# Fitting a minibinder to an Anaerococcus glyoxalase-family protein

A methionine sat in the middle of this site, projecting from a target helix with tyrosines and arginines around it. The target was a glyoxalase/bleomycin resistance protein/dioxygenase from Anaerococcus, and its partner was a 94-residue minibinder. All structures and binding outcomes here were computed rather than measured.

Target sequence: MAVGLAFTDGKCLEALHYYCNVFGLKEPEKVIRYSDFEEFNHPKEIKDRIYNSYLDIYDNRIYLYDVTNDKLINKGNNVRIVIETTSDNLYRAYMNFRKDSTVTMEPQKVNKRIFTTLIDKYDISWQFIAEITE

Starting binder: HESRRRRRRRRRRRRRDEEDDEELDKIVKNSPDEILKAADKMSPDEIWYLIEKLYEKYEEDGDDDDEKDDEYFELILKLYQLLDKKWEKEDKKQ

Predicted complex (target, then binder):
């Protein structure tokens, strides 16, 4: 299963850069823009928006795209991206997200697992889960 | 009389918390290696508070220097790794 993240105000490219810094990823070499579809006669400000892109975040493919009509986005708080990864990755992601995010649960140990949850500056809800090694 | 004792105990706890906070303020001014050495003797809770203090210092100092930002990042990551090891030891004592 994969998830797709929708961005308003043409913010997808900015978000791609942000997440690459958060997760230590290389910038995508290619993205698909609305202008890549010549049959679509979009206004200039829409043509440069991202129709489709993705990042591989700790072996999870996450798609990112811009909407063409910001009014069609209905943001909620009942969906969360859950990524199970190593504790090192969890702490690195947490540390890089912390400055610009609302941390709803700082890294906490429960039994042999570490959990952390946050809502980032694009209103995306994240949870990271890791096993404590050994 | 018991009421007075509870008030005095609360003041002592608050003073110790302030003294602990001041001690952490001194520790975070040391070099990363000295901070890590001090943390090796700390409990998980103490390491957690040390990390919070380092985040505060990082936010004050780190705006202008990428090498300093990297140094704080690596220090805090090492402290989380130490915290994990101490958490695992607590589990094995059960």
């Amino acid at each position: 299963m994969a998830v797709g993240l929708a961005f308003t105000d043409g913010k997808c490219l900015e978000a791609l850069h942000y997440y690459c810094n958060v997760f230590g990823l290389k910038e995508p070499e290619k993205v698909i823009r609305y202008s890549d579809f010549e049959e679509f006669n979009h206004p200039k400000e829409i043509k440069d928006r991202i129709y489709n892109s993705y990042l591989d975040i700790y072996d999870n493919r996450i798609y990112l795209y811009d909407v063409t009509n910001d009014k069609l986005i209905n943001k909620g708080n009942n969906v969360r991206i859950v990524i199970e990864t190593t504790s090192d990755n969890l702490y690195r992601a947490y540390m890089n997200f912390r400055k610009d995010s609302t941390v709803t649960m700082e890294p906490q140990k429960v039994n042999k697992r570490i959990f952390t949850t946050l809502i980032d500056k694009y209103d995306i809800s994240w949870q990271f889960i890791a096993e404590i090694t050994e | 009389h018991e009421s007075r004792r509870r008030r005095r105990r609360r003041r002592r706890r608050r003073r110790r918390d302030e003294e602990d906070d001041e001690e952490l303020d001194k520790i975070v001014k040391n070099s990363p290696d000295e901070i890590l050495k001090a943390a090796d003797k700390m409990s998980p809770d103490e390491i957690w508070y040390l990390i919070e203090k380092l985040y505060e210092k990082y936010e004050e100092d780190g705006d202008d220097d990428d090498e300093k930002d990297d140094e704080y990042f690596e220090l805090i990551l090492k402290l989380y790794q130490l915290l994990d090891k101490k958490w695992e030891k607590e589990d094995k004592k059960q």

In the starting model, Phe73, Ile76, Leu77 and Tyr80 of binder helix 4 surrounded that methionine, Met95. Farther along the helix, Trp87 reached target Lys109 and Ile132. Binder helix 3 ran alongside, with Tyr55 and Glu59 meeting target Arg98.

## Helix 4 around target Met95

Following Leu77Gln, the complex was predicted to be far less stable than with the starting binder. Leu77 had rested against target Arg92 and Met95, whereas the glutamine design could not be placed reliably on the target. A polar amide was probably a poor partner for methionine and the hydrocarbon stem of arginine, and leucine stayed.

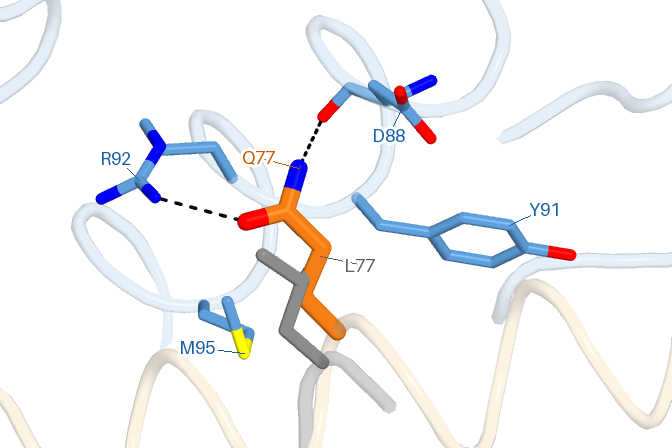
Leu77Gln beside target Asp88, Tyr91, Arg92 and Met95, with the old side chain gray, the new one orange and target residues blue. Dashes in these pictures mark polar contacts in a single prediction; a bond that most other predictions lack is treated as absent in the text.

Benchmarked against the starting binder, still the best design so far, Phe73Gly ranked far lower for predicted binding. The ring had covered target Arg92, Met95 and Asn96, while glycine only grazed Met95. Binder Tyr80 also lost Met95, although Leu77 picked up target Tyr91. Uncovering the methionine may have been costly, as may glycine's tendency to loosen a helix.

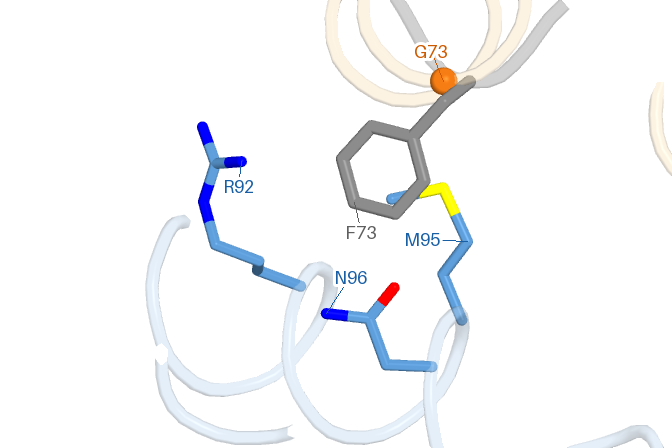
Phe73Gly with target Arg92, Met95 and Asn96.

With Phe73Val + Tyr80Trp, modelled binding dropped sharply. Valine kept only Met95 among Phe73's target partners. At position 80, tryptophan retained target Tyr91 and Tyr94 but exchanged Met95 for Pro107. The binder shifted, gaining hydrogen bonds to target Thr133 and the Pro107 backbone while losing the one from its Gln81 to target Asp88. Neither substitution could be blamed separately, and neither was kept.

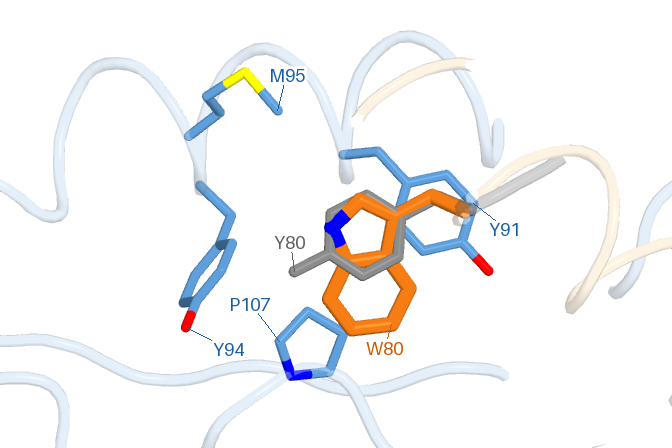
Tyr80Trp among target Tyr91, Tyr94, Met95 and Pro107.

## Helix 3 and the binder's N terminus

Tyr55Leu made the predicted complex more stable, and this became the best design so far. On helix 3, tyrosine had lain against target Tyr94 and Arg98; leucine kept those contacts and added Met95. Binder Glu52 formed a salt bridge with Arg98, and Trp48 hydrogen-bonded to the backbone of target Pro107, though Gln81 lost its bond to target Asp88. The smaller hydrophobic side chain plausibly let helix 3 settle more snugly.

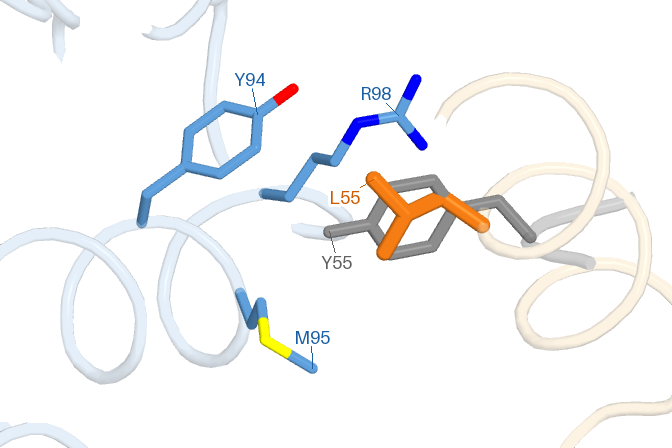
Tyr55Leu next to target Tyr94, Met95 and Arg98.

Compared with the Leu55 design, Arg4Lys ranked about equally for predicted binding and was not carried forward. This helix 1 position made no lasting contact with the target as either arginine or lysine, and its positive charge was conserved. Elsewhere, binder Glu88 came to rest on target Glu134 without evident benefit.

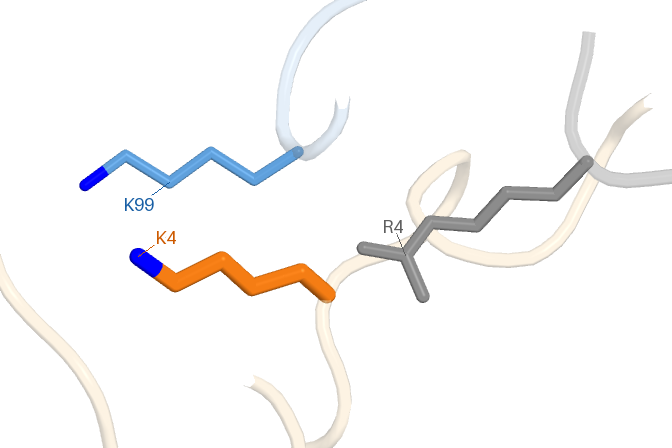
Arg4Lys and target Lys99, with the old binder superimposed on the new pose.

## Packing along helices 3 and 4

Leu77Glu + Trp87Glu was tried, and binding fell steeply, per the model. Leu77 had contacted target Arg92 and Met95, while Trp87 had spread across target Lys109, Ile114 and Ile132. With the glutamates, no dependable bound arrangement emerged. Acids might look attractive near arginine and lysine, but charge pairing probably could not replace so much nonpolar surface.

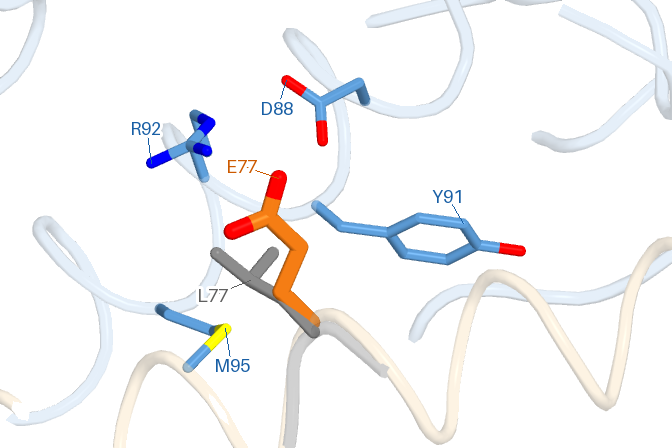
Leu77Glu, overlaid on the earlier design's pose, with target Asp88, Tyr91, Arg92 and Met95.

After Leu55Ala + Glu59Leu, the computed complex was much less stable. Alanine only brushed target Arg98, giving up leucine's packing on Tyr94 and Met95. Glu59 had lain along target Arg98 and Lys99 and formed a salt bridge with Arg98, whereas Leu59 scarcely reached Met95. The binder moved, and Trp48 lost its hydrogen bond to the target backbone. Binder Glu60 took over the pairing with Arg98, apparently too little to compensate.

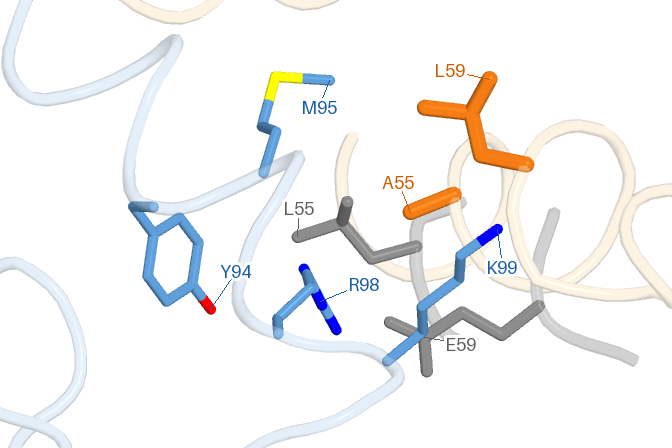
Leu55Ala + Glu59Leu facing target Tyr94, Met95, Arg98 and Lys99.

Against the best design so far, Tyr80Leu ranked far lower for predicted binding. Tyrosine had spanned target Tyr91 and Met95, but leucine reached only Tyr91. The binder repositioned, losing the Trp48 hydrogen bond and Glu52 salt bridge, and its Trp87 traded target Ile114 for Gln108. This lone substitution suggested that the tyrosine helped set the seating of both helices.

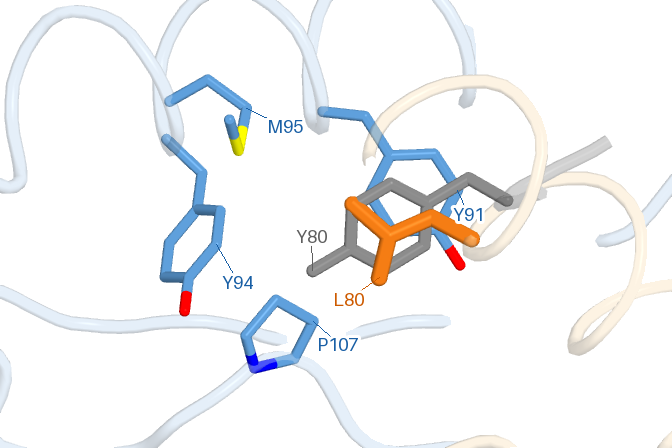
Tyr80Leu with target Tyr91, Tyr94, Met95 and Pro107.

Trying Phe73Met + Glu88Thr sent modelled binding far down. The new methionine touched target Met95 but no longer covered Arg92 or Asn96. Near the end of helix 4, Thr88 lay against target Glu134, where glutamate had met Thr133. The salt bridge from binder Glu52 to target Arg98 also disappeared. The cost could not be divided between the substitutions.

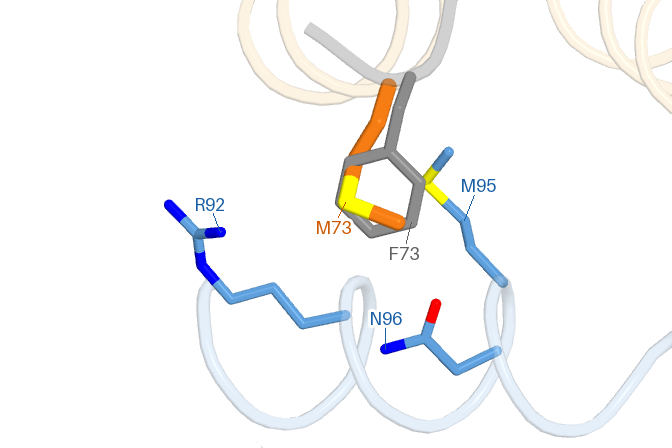
Phe73Met beside target Arg92, Met95 and Asn96.

Following Leu55Val + Asp91Tyr, the complex was predicted to be far less stable. Valine held target Met95 and Arg98 but lost Tyr94. Tyr91 on the binder leaned on the target's loop residues Asn111 and Lys112, abandoning aspartate's salt bridge with Lys109. Binder Tyr58 gained contact with Met95 as Leu77 lost it, and Glu52 parted from Arg98. Lost charge pairs and valine's shorter reach could each have contributed.

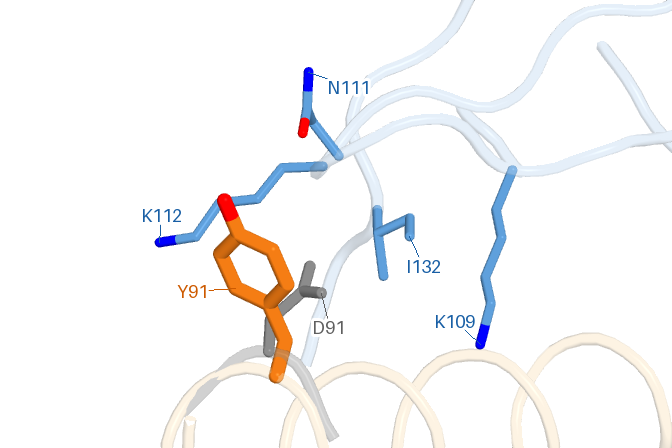
Asp91Tyr near target Lys109, Asn111, Lys112 and Ile132.

Set against the Leu55 design, Trp87Tyr ranked much lower for computed binding. Tyrosine kept target Lys109 but let go of Ile114 and Ile132. The binder shifted, and helix 3 lost the Trp48 hydrogen bond and Glu52 salt bridge. Being aromatic seemed insufficient here: tryptophan's broad, fused rings were probably needed to reach the isoleucines.

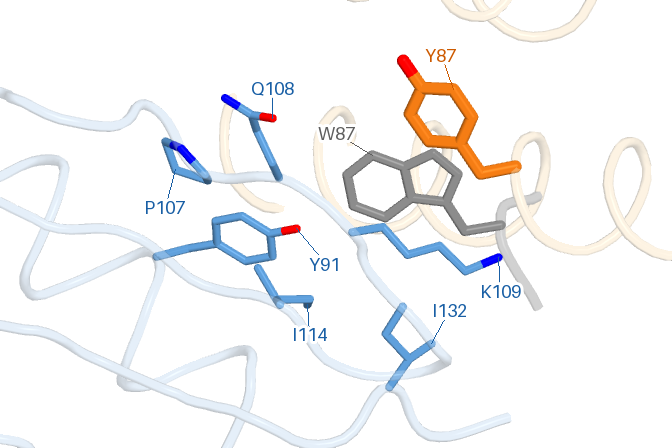
Trp87Tyr with target Tyr91, Pro107, Gln108, Lys109, Ile114 and Ile132.

With Leu55Arg + Tyr80His, binding dropped heavily in the prediction. Leu55 and Tyr80 had flanked target Met95 from different helices, and their replacements yielded no trustworthy pose from which to read contacts. Arginine may have been repelled by target Arg98, while the smaller, more polar histidine may have fitted poorly between target Tyr91 and Met95.

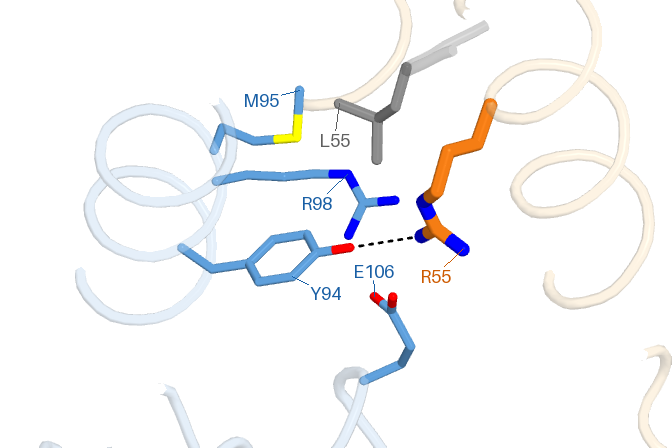
Leu55Arg beside target Tyr94, Met95, Arg98 and Glu106.

## The edges of the interface

After Phe73Asp, the modelled complex was about as stable as the Leu55 design, which remained the best so far. Aspartate kept contact with target Met95 but not Arg92 or Asn96, and binder Glu52 gained packing against target Glu106. The contacts did not explain why a small acid could stand in for a large ring. Attraction to nearby Arg92 was conceivable, but no salt bridge appeared.

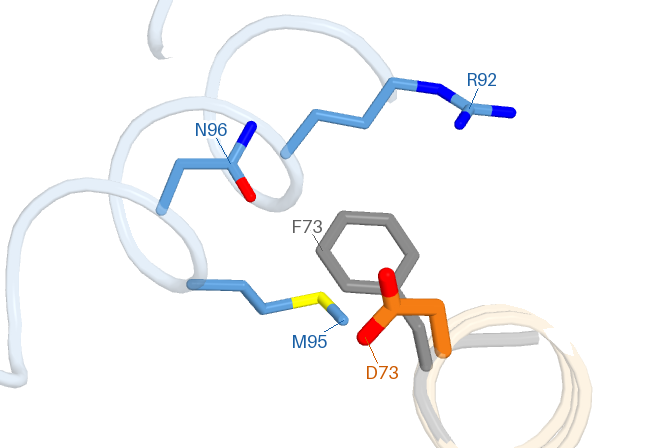
Phe73Asp facing target Arg92, Met95 and Asn96.

Benchmarked against the best design so far, Asp84Glu + Glu88Ile ranked higher for predicted binding, and both substitutions were carried forward with Leu55. Glu84 preserved the hydrogen bonds to target Ser87 and Tyr91, though not aspartate's packing on that ring. Position 88 moved from target Thr133 to Ile132 and Glu134. Binder Tyr80 also reached target Pro107, and Glu52 settled against target Glu106. Isoleucine plausibly helped by adding nonpolar surface and removing an acid near Glu134, but neither substitution was tested alone.

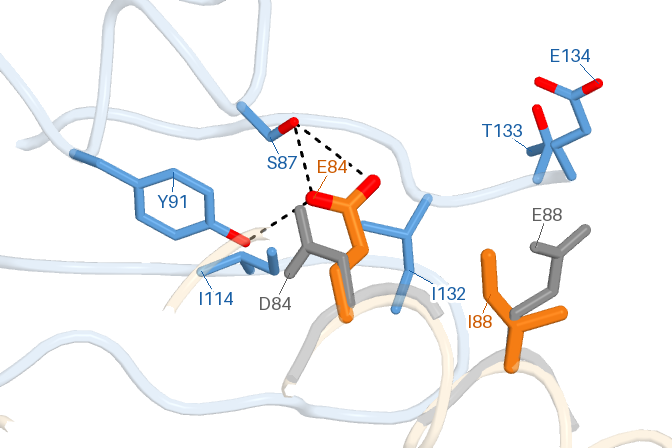
Asp84Glu + Glu88Ile with target Ser87, Tyr91, Ile114, Ile132, Thr133 and Glu134.

Ser3Val + Glu59Tyr was tried on that new background, and binding dropped, per the model. On helix 1, valine reached target Met105, where serine had lacked a steady partner. Tyr59 only skimmed target Met95, Arg98 and Lys99, losing glutamate's salt bridge. As the binder shifted, its Glu52 let go of target Tyr94, Arg98 and Glu106, while Glu74 paired with target Arg92. The losses around Arg98 probably outweighed the gains.

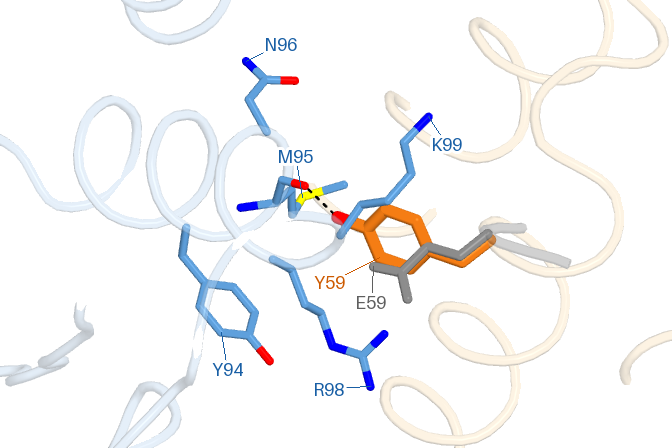
Glu59Tyr near target Tyr94, Met95, Asn96, Arg98 and Lys99.

Following Arg4Lys + Lys92Arg, the predicted stability of the complex was essentially unchanged, and the pair was not kept. Position 4 again had no steady target partner. Binder Lys92 had hardly reached target Glu134, whereas arginine lay against it and formed a salt bridge. Water competes well for charges at an interface's rim, which may explain the lack of gain.

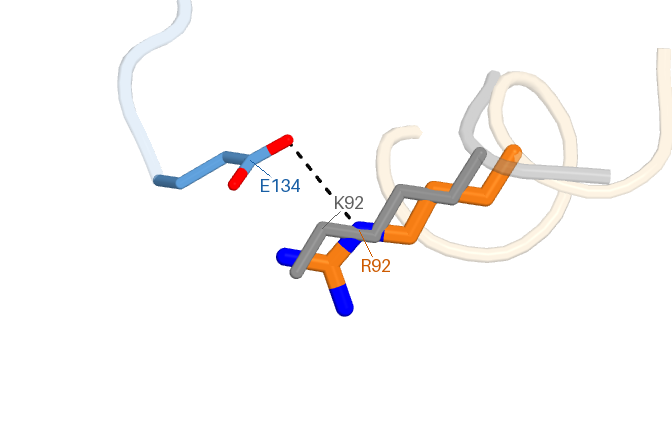
Lys92Arg with target Glu134.

Relative to the best design so far, Phe73Leu ranked lower for predicted binding, so phenylalanine stayed. Leucine retained target Met95 but lost Arg92 and Asn96. Aspartate had lost the same contacts on the earlier background without an evident penalty, so reduced coverage alone did not account for the result.

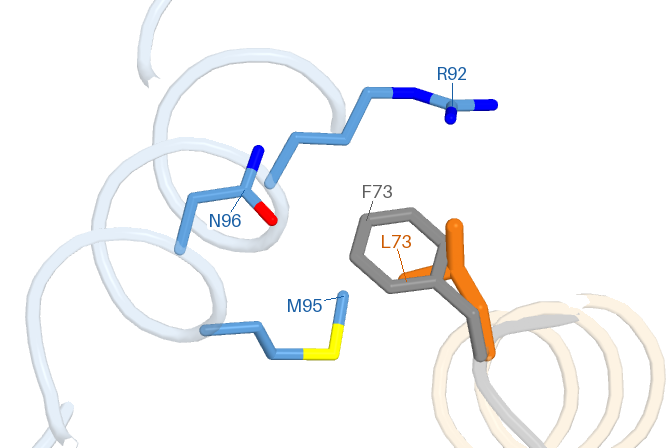
Phe73Leu alongside target Arg92, Met95 and Asn96.

## The interface as a whole

The best design overall carried Tyr55Leu + Asp84Glu + Glu88Ile. It ranked far above the starting binder for predicted binding, and its interface was modelled with confidence.

Final binder: HESRRRRRRRRRRRRRDEEDDEELDKIVKNSPDEILKAADKMSPDEIWYLIEKLLEKYEEDGDDDDEKDDEYFELILKLYQLLEKKWIKEDKKQ

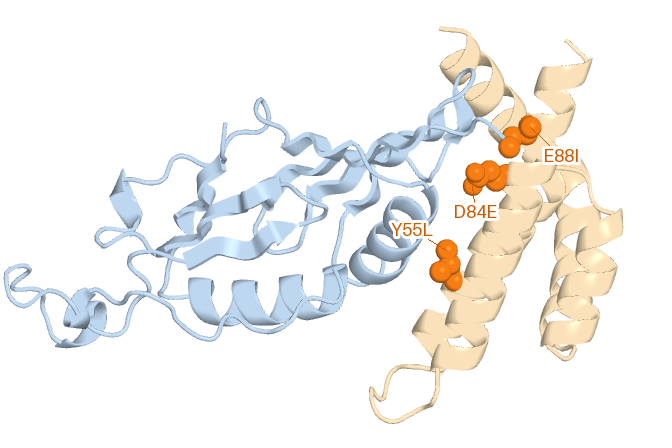
The whole final complex, with the target pale blue, the binder pale orange and the side chains changed by Tyr55Leu + Asp84Glu + Glu88Ile as orange spheres.

The predictions favored a close, largely nonpolar fit over target Tyr91, Tyr94 and Met95, supplied by binder Leu55, Ile76, Leu77 and Tyr80, with Trp87 spanning target Lys109, Ile114 and Ile132. The preferred shape depended on the position: leucine beat tyrosine at 55, and tyrosine beat leucine at 80. Position 73 followed no simple rule, since aspartate roughly matched phenylalanine while leucine and glycine fell short.

Around this core, the favored designs kept binder Glu52 and Glu59 at target Arg98, Asp91 at target Lys109, and Trp48 bonded to the target backbone. Glu84, bonding to target Ser87 and Tyr91, and a nonpolar Ile88 beside target Ile132 were favored as a pair, whereas an extra salt bridge at the rim added little. The predictions argued against polar residues at binder position 77, glycine at 73, smaller side chains at 80 or 87 and, less directly, giving up the acids that face Arg98 and Lys109.